Antibody variants against a Persicobacter PadR domain

The target is a transcription regulator PadR N-terminal domain-containing protein from Persicobacter.

Target sequence: MIRRNTHLILKRGFIEFYILQLLSKGQIDIHQLIEKLKEVSLLWVEGVIFPILFDLKRNEYLLKENSSSEDQPTMRLYRITPKGADKLAALKAEWGEIEDTTHEFMTDEAQ

Starting antibody Fv, with heavy chain (HC) and light chain (LC) each numbered sequentially: VH: DVQLQESGPGLVKPSQSLSLTCTVTGYSITSGDRWNWIRQFPGNKLEWMGYISSSGSTSYNPSLKSRISITRDTSKNQFFLQLNSVTTEDTATYYCAIDDDILDYWGQGTLVTVSA VL: DIVLTQSPTIMSVSPGEKVTLTCSASSSVNSLFLYWYQQKPGSSPKVWIYSTSNLLSGVPARFSGSGSGTSYSLTISSMEAEDAASYFCLQSRIEPDTFGGGTKLELK

Structure prediction before any mutation:
Amino acid sequence: MIRRNTHLILKRGFIEFYILQLLSKGQIDIHQLIEKLKEVSLLWVEGVIFPILFDLKRNEYLLKENSSSEDQPTMRLYRITPKGADKLAALKAEWGEIEDTTHEFMTDEAQ
Amino acid sequence: DVQLQESGPGLVKPSQSLSLTCTVTGYSITSGDRWNWIRQFPGNKLEWMGYISSSGSTSYNPSLKSRISITRDTSKNQFFLQLNSVTTEDTATYYCAIDDDILDYWGQGTLVTVSA
Amino acid sequence: DIVLTQSPTIMSVSPGEKVTLTCSASSSVNSLFLYWYQQKPGSSPKVWIYSTSNLLSGVPARFSGSGSGTSYSLTISSMEAEDAASYFCLQSRIEPDTFGGGTKLELK
């Protein structure tokens, strides 16, 4: 039984959605991204984010760029791409359907 | 599926240039990461040599001074190492690797021997 | 340049014993970009731990990592024969990237 993998799979979609949502509002660095994910309890271990960011980059939903031309290698910013913005819009629609269905199901069972 | 594969001559004479190719599959080298060369000497010491970024910017280990050059060909999804004026002390296994915020995929490595 | 010092160079450990490998930095490094590699003879280095404490997929749960600032460690809760290898730490994001000199872990 792989309980760690099941937990990550269930939360991974929320983390991906939230990352794209954050980046739609502007470029942010990795430290800011980690802090924001912790604020909403989506990140239980800091390093868990890196495989997710790698896959989002591989799918061309985001880019990582240097914010400055100085020799400051820790100054790297994430930015959403046009393809990422399209993906975010699709995810918002899908999430709305899931939320509506879950709400109906949970409300019926509570009664 | 991301794979990196080093290729090039296994034997180089002193004072010549060492040239290696890293061929990347399953991931574009123009995606926002650093594409590194790392070498391992006899005796297992590892040395970071430098990278070329997804935008084409380079950074080199000062220990290699001006004799290193890292370039790329984005149409072939390849990046290259050139090390000039080699000596027997440059005998090592050479690896290419991706430096994403998560730790890298490494190639299998290629041994380059510098000998007369 | 950040110097990463790993001591001892060679460590012999009996099966079942707890192992702690250390990596000391000459100045503070970023724990998000502190890595541990395992290398067996004839093979390339393999990432074992990333971001100080996160295990790569397939790494046995007996491994753990910890540390901050200038002091980092890799721990094996109970030594097994397959754990005999060389272990290297790497710091990144403070250029030049630097590796520790390694610790060869042997089974006694």

Every structure and binding outcome here comes from computational prediction rather than measurement.

1. Does the variant with LC p.Phe33Trp and LC p.Ser51Asp weaken or strengthen association with the target? Result: It is predicted to weaken it relative to the starting design, which remains the incumbent. LC Phe33 (CDR-L1) rests against target Phe50, while LC Ser51 (CDR-L2) grazes target Gly47 and Phe50. The variant cannot be placed reliably. A larger ring or a charge may fit this nonpolar patch poorly.

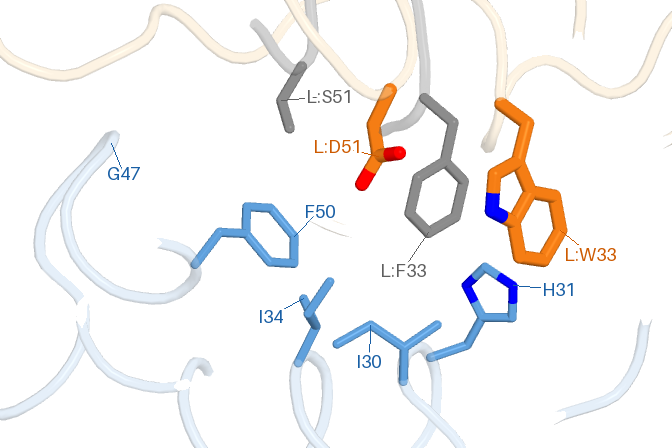
LC p.Phe33Trp and LC p.Ser51Asp near target Gly47 and Phe50, with old side chains gray, new ones orange and target residues blue. Dashes in these pictures mark polar contacts in a single prediction; a bond that most other predictions lack is treated as absent in the text.

2. Would HC p.Asp101Asn with LC p.Tyr50Thr be considered affinity-maturing? Result: No, predicted affinity erodes. HC Asp101 (CDR-H3) touches target Phe50, forms a salt bridge with target Lys64 and hydrogen-bonds to target Tyr78. Framework LC Tyr50 covers target Gly47 and Phe50. No dependable binding mode emerges, perhaps because asparagine lacks the charge or threonine the broad ring.

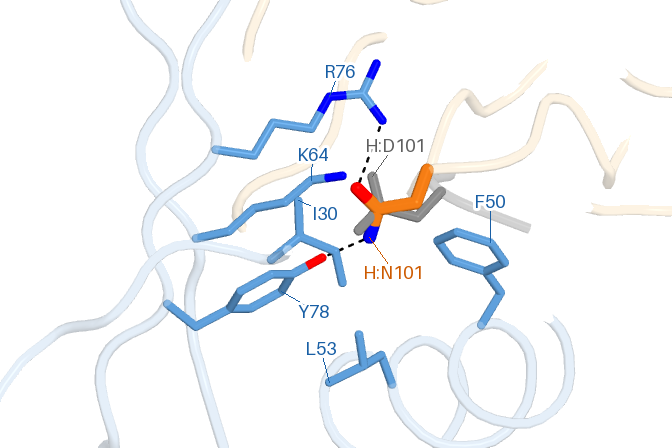
HC p.Asp101Asn near target Phe50, Lys64 and Tyr78.

3. Evaluate HC p.Tyr27Ser with HC p.Asp101Gly: better binder, worse binder, or equivalent? Result: A worse binder, by prediction. HC Tyr27 (CDR-H1) lies against target Phe54 and Arg58. Serine removes its ring, while glycine removes the carboxylate that pairs with target Lys64 and may loosen CDR-H3. The variant's position is uncertain, and the two effects cannot be separated.

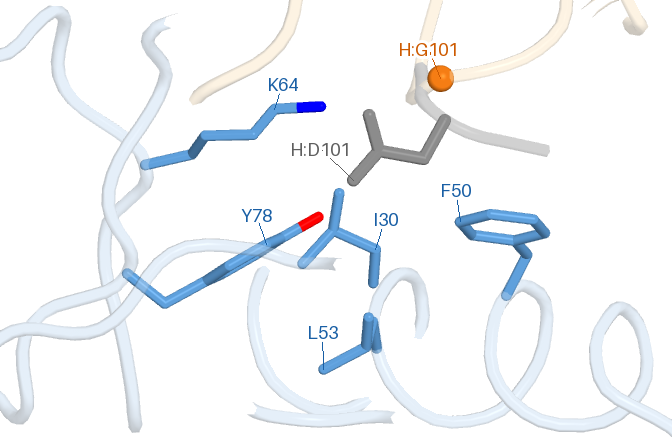
HC p.Asp101Gly near target Phe50, Lys64 and Tyr78, with the variant laid onto the earlier design's pose.

4. Does HC p.Tyr27Arg improve complementarity at the interface? Result: No, modelled binding worsens. This replacement alone is enough to leave the complex poorly defined. Where tyrosine meets target Phe54 and Arg58, arginine would bring a positive charge toward target Lys57 and Arg58, so repulsion is a plausible cause.

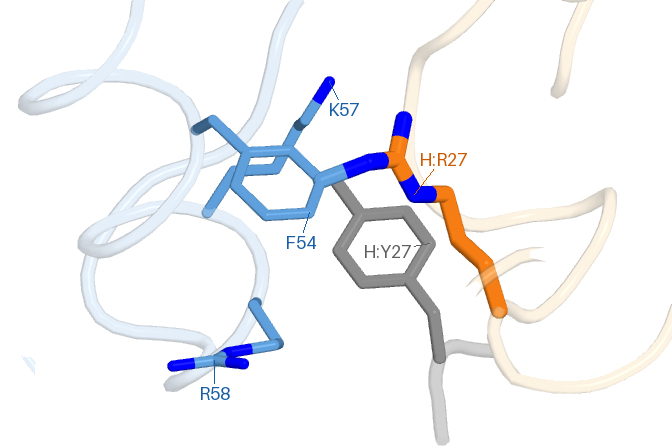
HC p.Tyr27Arg near target Phe54, Lys57 and Arg58.

5. If the incumbent acquires HC p.Asp100Leu and LC p.Leu32Ala, which way would binding move? Result: Downward, the prediction suggests. HC Asp100 (CDR-H3) touches target Phe54 and forms salt bridges with target Lys57 and Lys64, which leucine cannot do. LC Leu32 (CDR-L1) nestles against target Ile34, Glu46 and Phe50, where alanine would fill less space. Either loss could explain why no convincing complex is found.

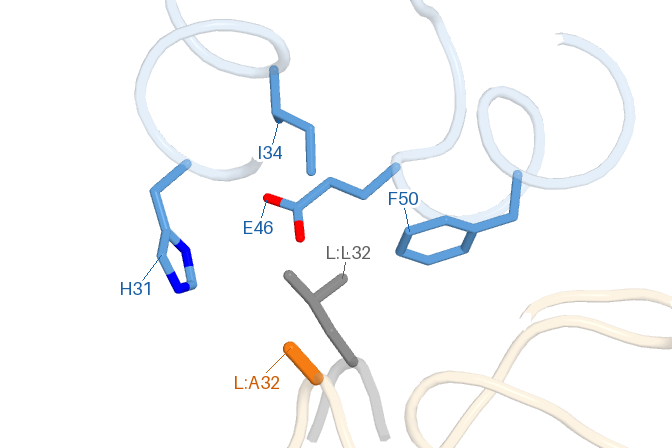
LC p.Leu32Ala near target Ile34, Glu46 and Phe50, with the variant laid onto the earlier design's pose.

6. Does the variant with HC p.Gly32Tyr and HC p.Asp33Glu weaken or strengthen association? Result: It weakens the computed association. In CDR-H1, HC Gly32 only brushes target Lys57, and HC Asp33 forms a salt bridge with target Lys64. The new contacts cannot be established. Charge is preserved, so added bulk or the loss of glycine's flexibility may be responsible.

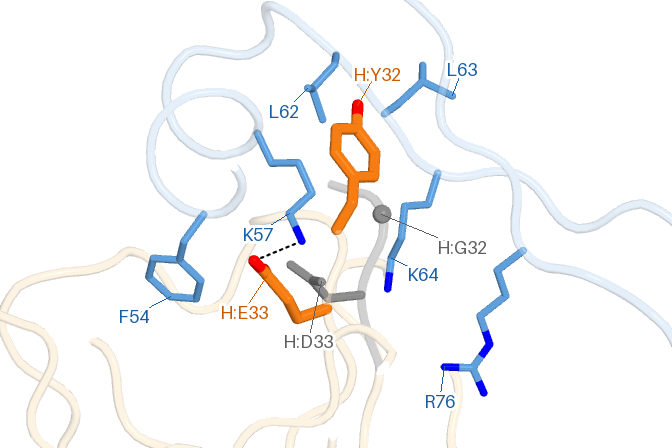
HC p.Gly32Tyr and HC p.Asp33Glu near target Lys57 and Lys64.

7. Would HC p.Ile102Thr with LC p.Ser51Thr count as affinity-maturing? Result: No, affinity is expected to erode. HC Ile102 (CDR-H3) sits against target Phe50 and Pro51, a nonpolar surface that probably suits a smaller, polar threonine less well. The added methyl at LC position 51 might also crowd target Gly47. With the variant's orientation unresolved, both remain possibilities.

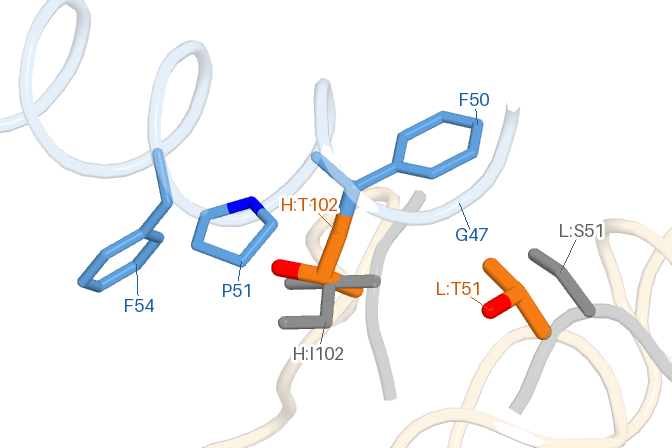
HC p.Ile102Thr and LC p.Ser51Thr near target Gly47, Phe50 and Pro51.

8. Evaluate HC p.Asp100Glu with LC p.Tyr50Arg: better, worse, or equivalent? Result: A worse predicted binder. Glutamate keeps the charge that pairs with target Lys57 and Lys64 but carries it farther out. Arginine exchanges the aromatic ring over target Gly47 and Phe50 for a flexible cation. The model settles on no clear arrangement, and the pairing leaves open whether glutamate alone would be tolerated.

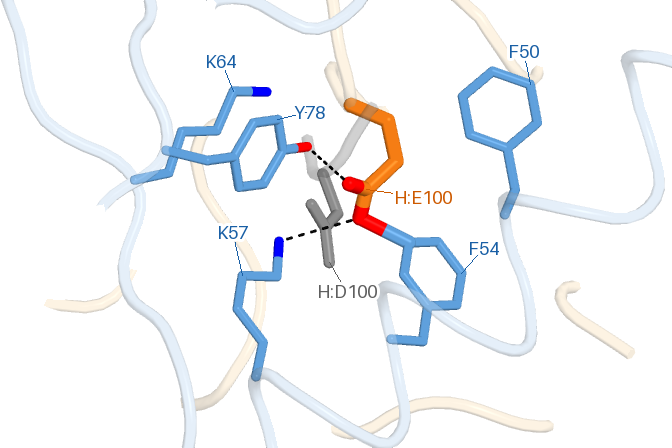
HC p.Asp100Glu near target Phe54, Lys57 and Lys64.

9. Do HC p.Tyr27Val and HC p.Asp101Phe improve complementarity? Result: No, computed binding worsens. Valine offers less surface to target Phe54 and Arg58, and phenylalanine cannot reproduce the polar bonds to target Lys64 and Tyr78. Again there is no trustworthy placement. Asparagine, glycine and phenylalanine at HC position 101 all accompany declines, suggesting that the acid matters, though each comes with another replacement.

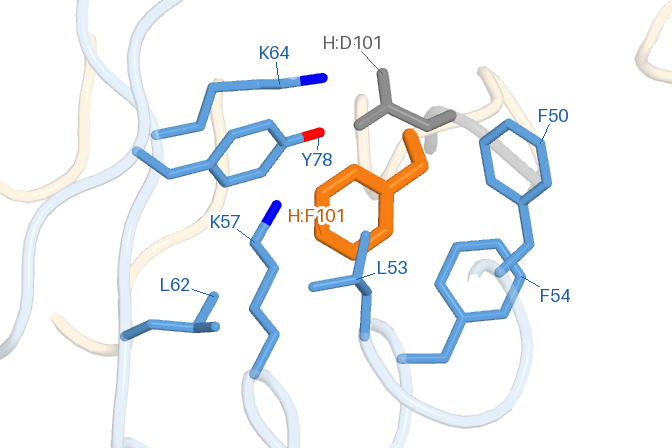
HC p.Asp101Phe near target Phe50, Lys64 and Tyr78.

10. If the incumbent acquires LC p.Leu56Gln and LC p.Arg93Asn, which way would binding move? Result: Upward, by prediction, and this variant becomes the incumbent. LC Arg93 (CDR-L3) sits near the like charge of target Lys64, whereas LC Asn93 makes a backbone-to-backbone hydrogen bond with target Thr74. LC Phe33 and the LC Ser92 backbone now engage target Arg76, and LC Glu95 hydrogen-bonds to target Ser68. LC position 56 (CDR-L2) has no persistent contact before or after. Relief of repulsion is thus the likelier explanation, although it is not isolated.

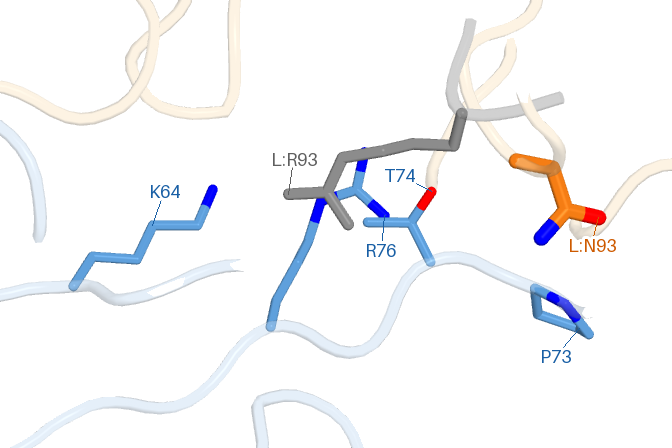
LC p.Arg93Asn near target Lys64, Thr74 and Arg76.

11. Does the variant with HC p.Arg34Glu and LC p.Asn30Ser weaken or strengthen association? Result: It strengthens the predicted association, and both replacements are kept. HC Arg34 (CDR-H1) lies close to the positive target Arg76, while HC Glu34 forms a salt bridge with target Lys64. HC Asp33 gives up its bridge to that lysine, and HC Gly32 gains a backbone hydrogen bond with it. LC position 30 (CDR-L1) skims target His31 either way. The charge reversal plausibly helps, but is not tested alone.

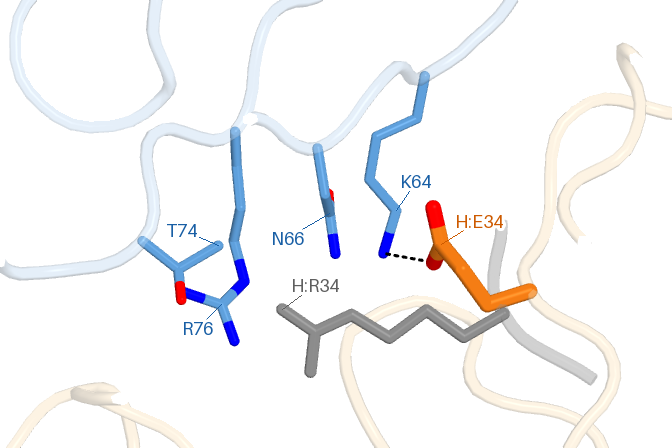
HC p.Arg34Glu near target Lys64, Asn66 and Arg76.

12. Would LC p.Leu32Pro be considered affinity-maturing? Result: No, predicted affinity erodes sharply. Leucine fits against target Ile34, Glu46 and Phe50, and with proline the antibody has no reliable position on the target. Like the earlier alanine, proline lacks leucine's reach, so lost packing may be a shared cause. Its ring may also distort CDR-L1.

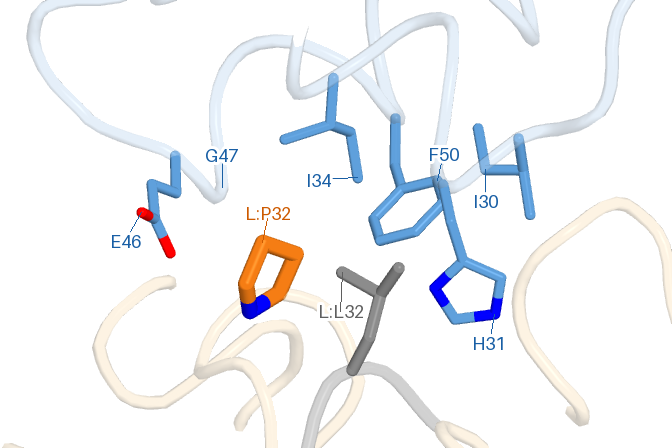
LC p.Leu32Pro near target Ile34, Glu46 and Phe50.

13. Evaluate LC p.Glu95His: better, worse, or equivalent? Result: A better predicted binder, and the new incumbent. LC Glu95 (CDR-L3) touches and hydrogen-bonds to target Ser68. LC His95 rests on target Ser68 and Ser69 and makes backbone-to-backbone hydrogen bonds with target Asp71 and Gln72. Removing a negative charge probably lets this acidic loop settle closer.

Elsewhere, HC Ser31 gains a hydrogen bond to target Glu60 and HC Pro62 meets target Glu70, although LC Asp1 also comes near that like charge. HC Tyr27 leaves target Phe54, and the backbone bonds from HC Gly26 to target Arg58 and HC Gly32 to target Lys64 disappear.

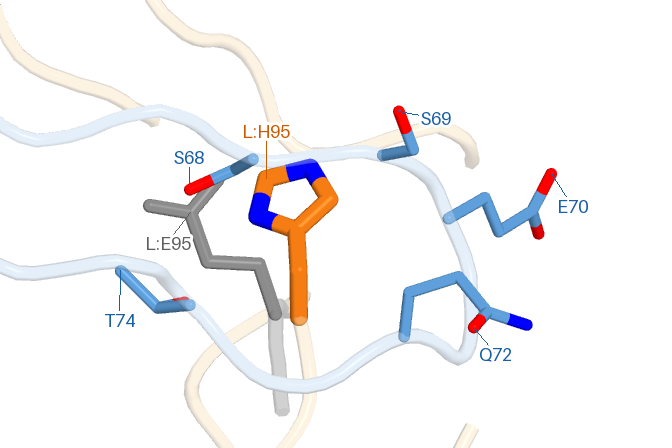
LC p.Glu95His near target Ser68, Ser69, Glu70 and Gln72.

14. Does HC p.Ser57Leu improve complementarity? Result: No, modelled binding is essentially unchanged, and the incumbent stays. Serine and leucine at this CDR-H2 position both make only glancing contact with target Glu65. The extra hydrophobic bulk apparently finds little to bury at this polar edge.

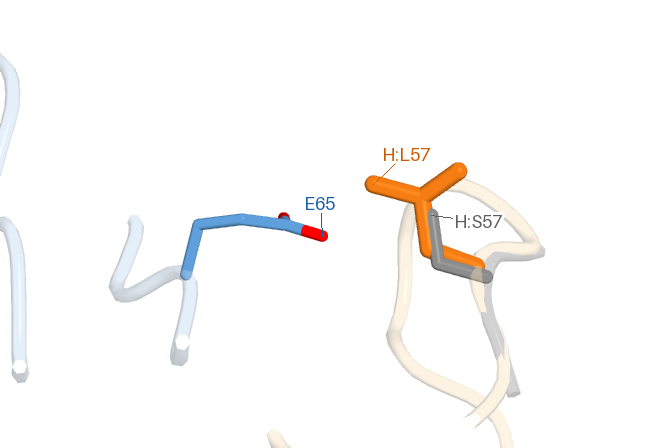
HC p.Ser57Leu near target Glu65.

15. If the incumbent acquires HC p.Ser53Glu, which way would binding move? Result: Probably nowhere; the prediction stays flat and the replacement is not kept. HC Ser53 (CDR-H2) grazes target Glu65, whereas glutamate hydrogen-bonds to the backbone of target Asn66. HC Tyr51 also bonds to that asparagine and HC Tyr105 meets target Phe54, but HC Ser31 loses target Glu60. These changes may offset one another.

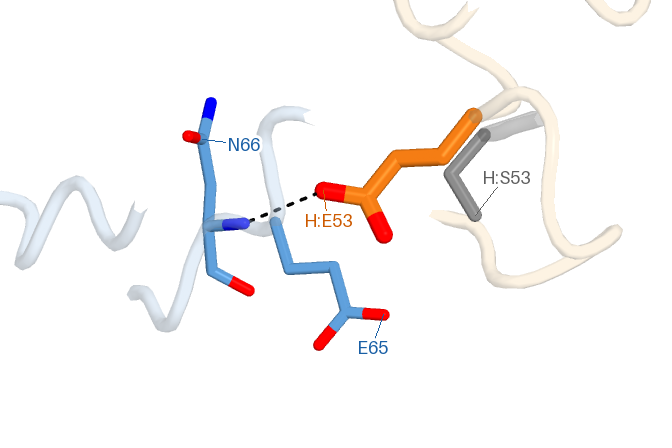
HC p.Ser53Glu near target Glu65 and Asn66.

16. Does the HC p.Tyr27Gly variant weaken or strengthen association? Result: Neither, by prediction, so tyrosine stays. Glycine gives up the contact with target Arg58, and HC Ser31 loses its bond to target Glu60, at little apparent cost. The ring seems dispensable now that it has left target Phe54. The earlier declines at this position may reflect that former contact, arginine's charge, or the accompanying loss of HC Asp101.

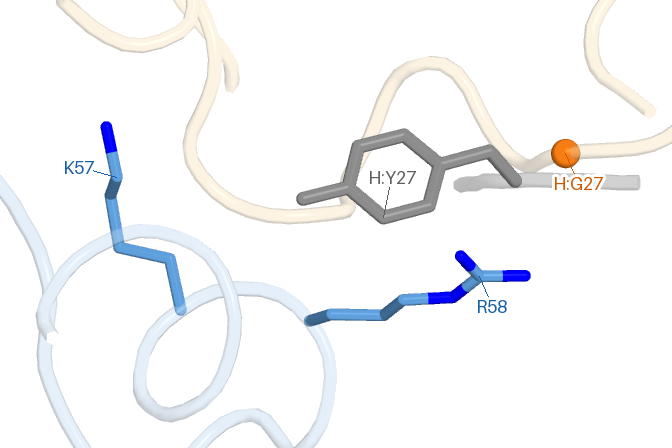
HC p.Tyr27Gly near target Lys57 and Arg58.

17. Would LC p.Phe33Asp be considered affinity-maturing? Result: No, computed affinity falls steeply, and the incumbent stays. LC Phe33 lies against target Phe50 and Arg76. Aspartate forms a salt bridge with the arginine but abandons the aromatic contact. Hydrogen bonds from the LC Ser92 backbone to target Arg76 and from HC Ser31 to target Glu60 also vanish. The bridge apparently cannot repay these losses. Together with the tryptophan variant, this suggests a preference for a ring of phenylalanine's size.

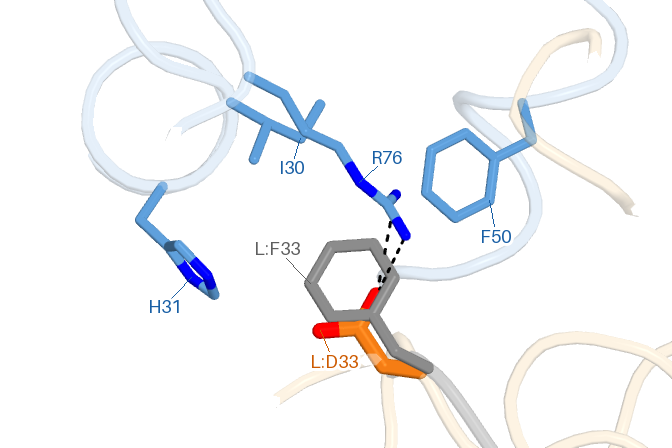
LC p.Phe33Asp near target Phe50 and Arg76.

The best design overall is variant 13, which carries HC p.Arg34Glu, LC p.Asn30Ser, LC p.Leu56Gln, LC p.Arg93Asn and LC p.Glu95His. It is predicted to bind far better than the starting design, with moderate confidence in the modelled interface.

Final sequence: VH: DVQLQESGPGLVKPSQSLSLTCTVTGYSITSGDEWNWIRQFPGNKLEWMGYISSSGSTSYNPSLKSRISITRDTSKNQFFLQLNSVTTEDTATYYCAIDDDILDYWGQGTLVTVSA VL: DIVLTQSPTIMSVSPGEKVTLTCSASSSVSSLFLYWYQQKPGSSPKVWIYSTSNLQSGVPARFSGSGSGTSYSLTISSMEAEDAASYFCLQSNIHPDTFGGGTKLELK

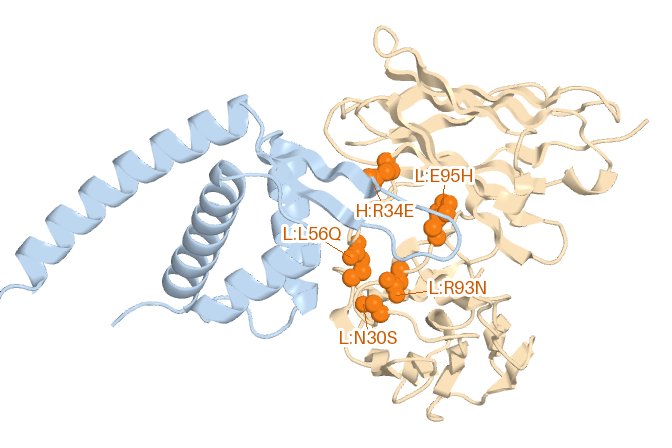
The whole final complex, with the target pale blue, the binder pale orange and side chains that differ from the start as orange spheres.

The predictions favor nonpolar cover for the helical surface around target Phe50, Pro51 and Phe54. LC Leu32 and LC Phe33 have the clearest support, since replacing either alone is very costly. HC Ile102 and LC Tyr50 lie on the same patch, but are tested only in combinations.

Beside that patch, the predictions favor acids facing the target's lysines: HC Asp33 and HC Asp100 at target Lys57, and HC Glu34 and HC Asp101 at target Lys64. Along the target loop from Ser68 to Thr74, they favor LC Asn93 and LC His95, which are largely uncharged and bond through their backbones. HC positions 53 and 57 appear tolerant, as does glycine at HC position 27 in the final interface.

The predictions argue against positive charges near target Lys57, Arg58, Lys64 and Arg76, against an acid at LC position 95, and against shortening LC Leu32 or trading the ring of LC Phe33 for a salt bridge.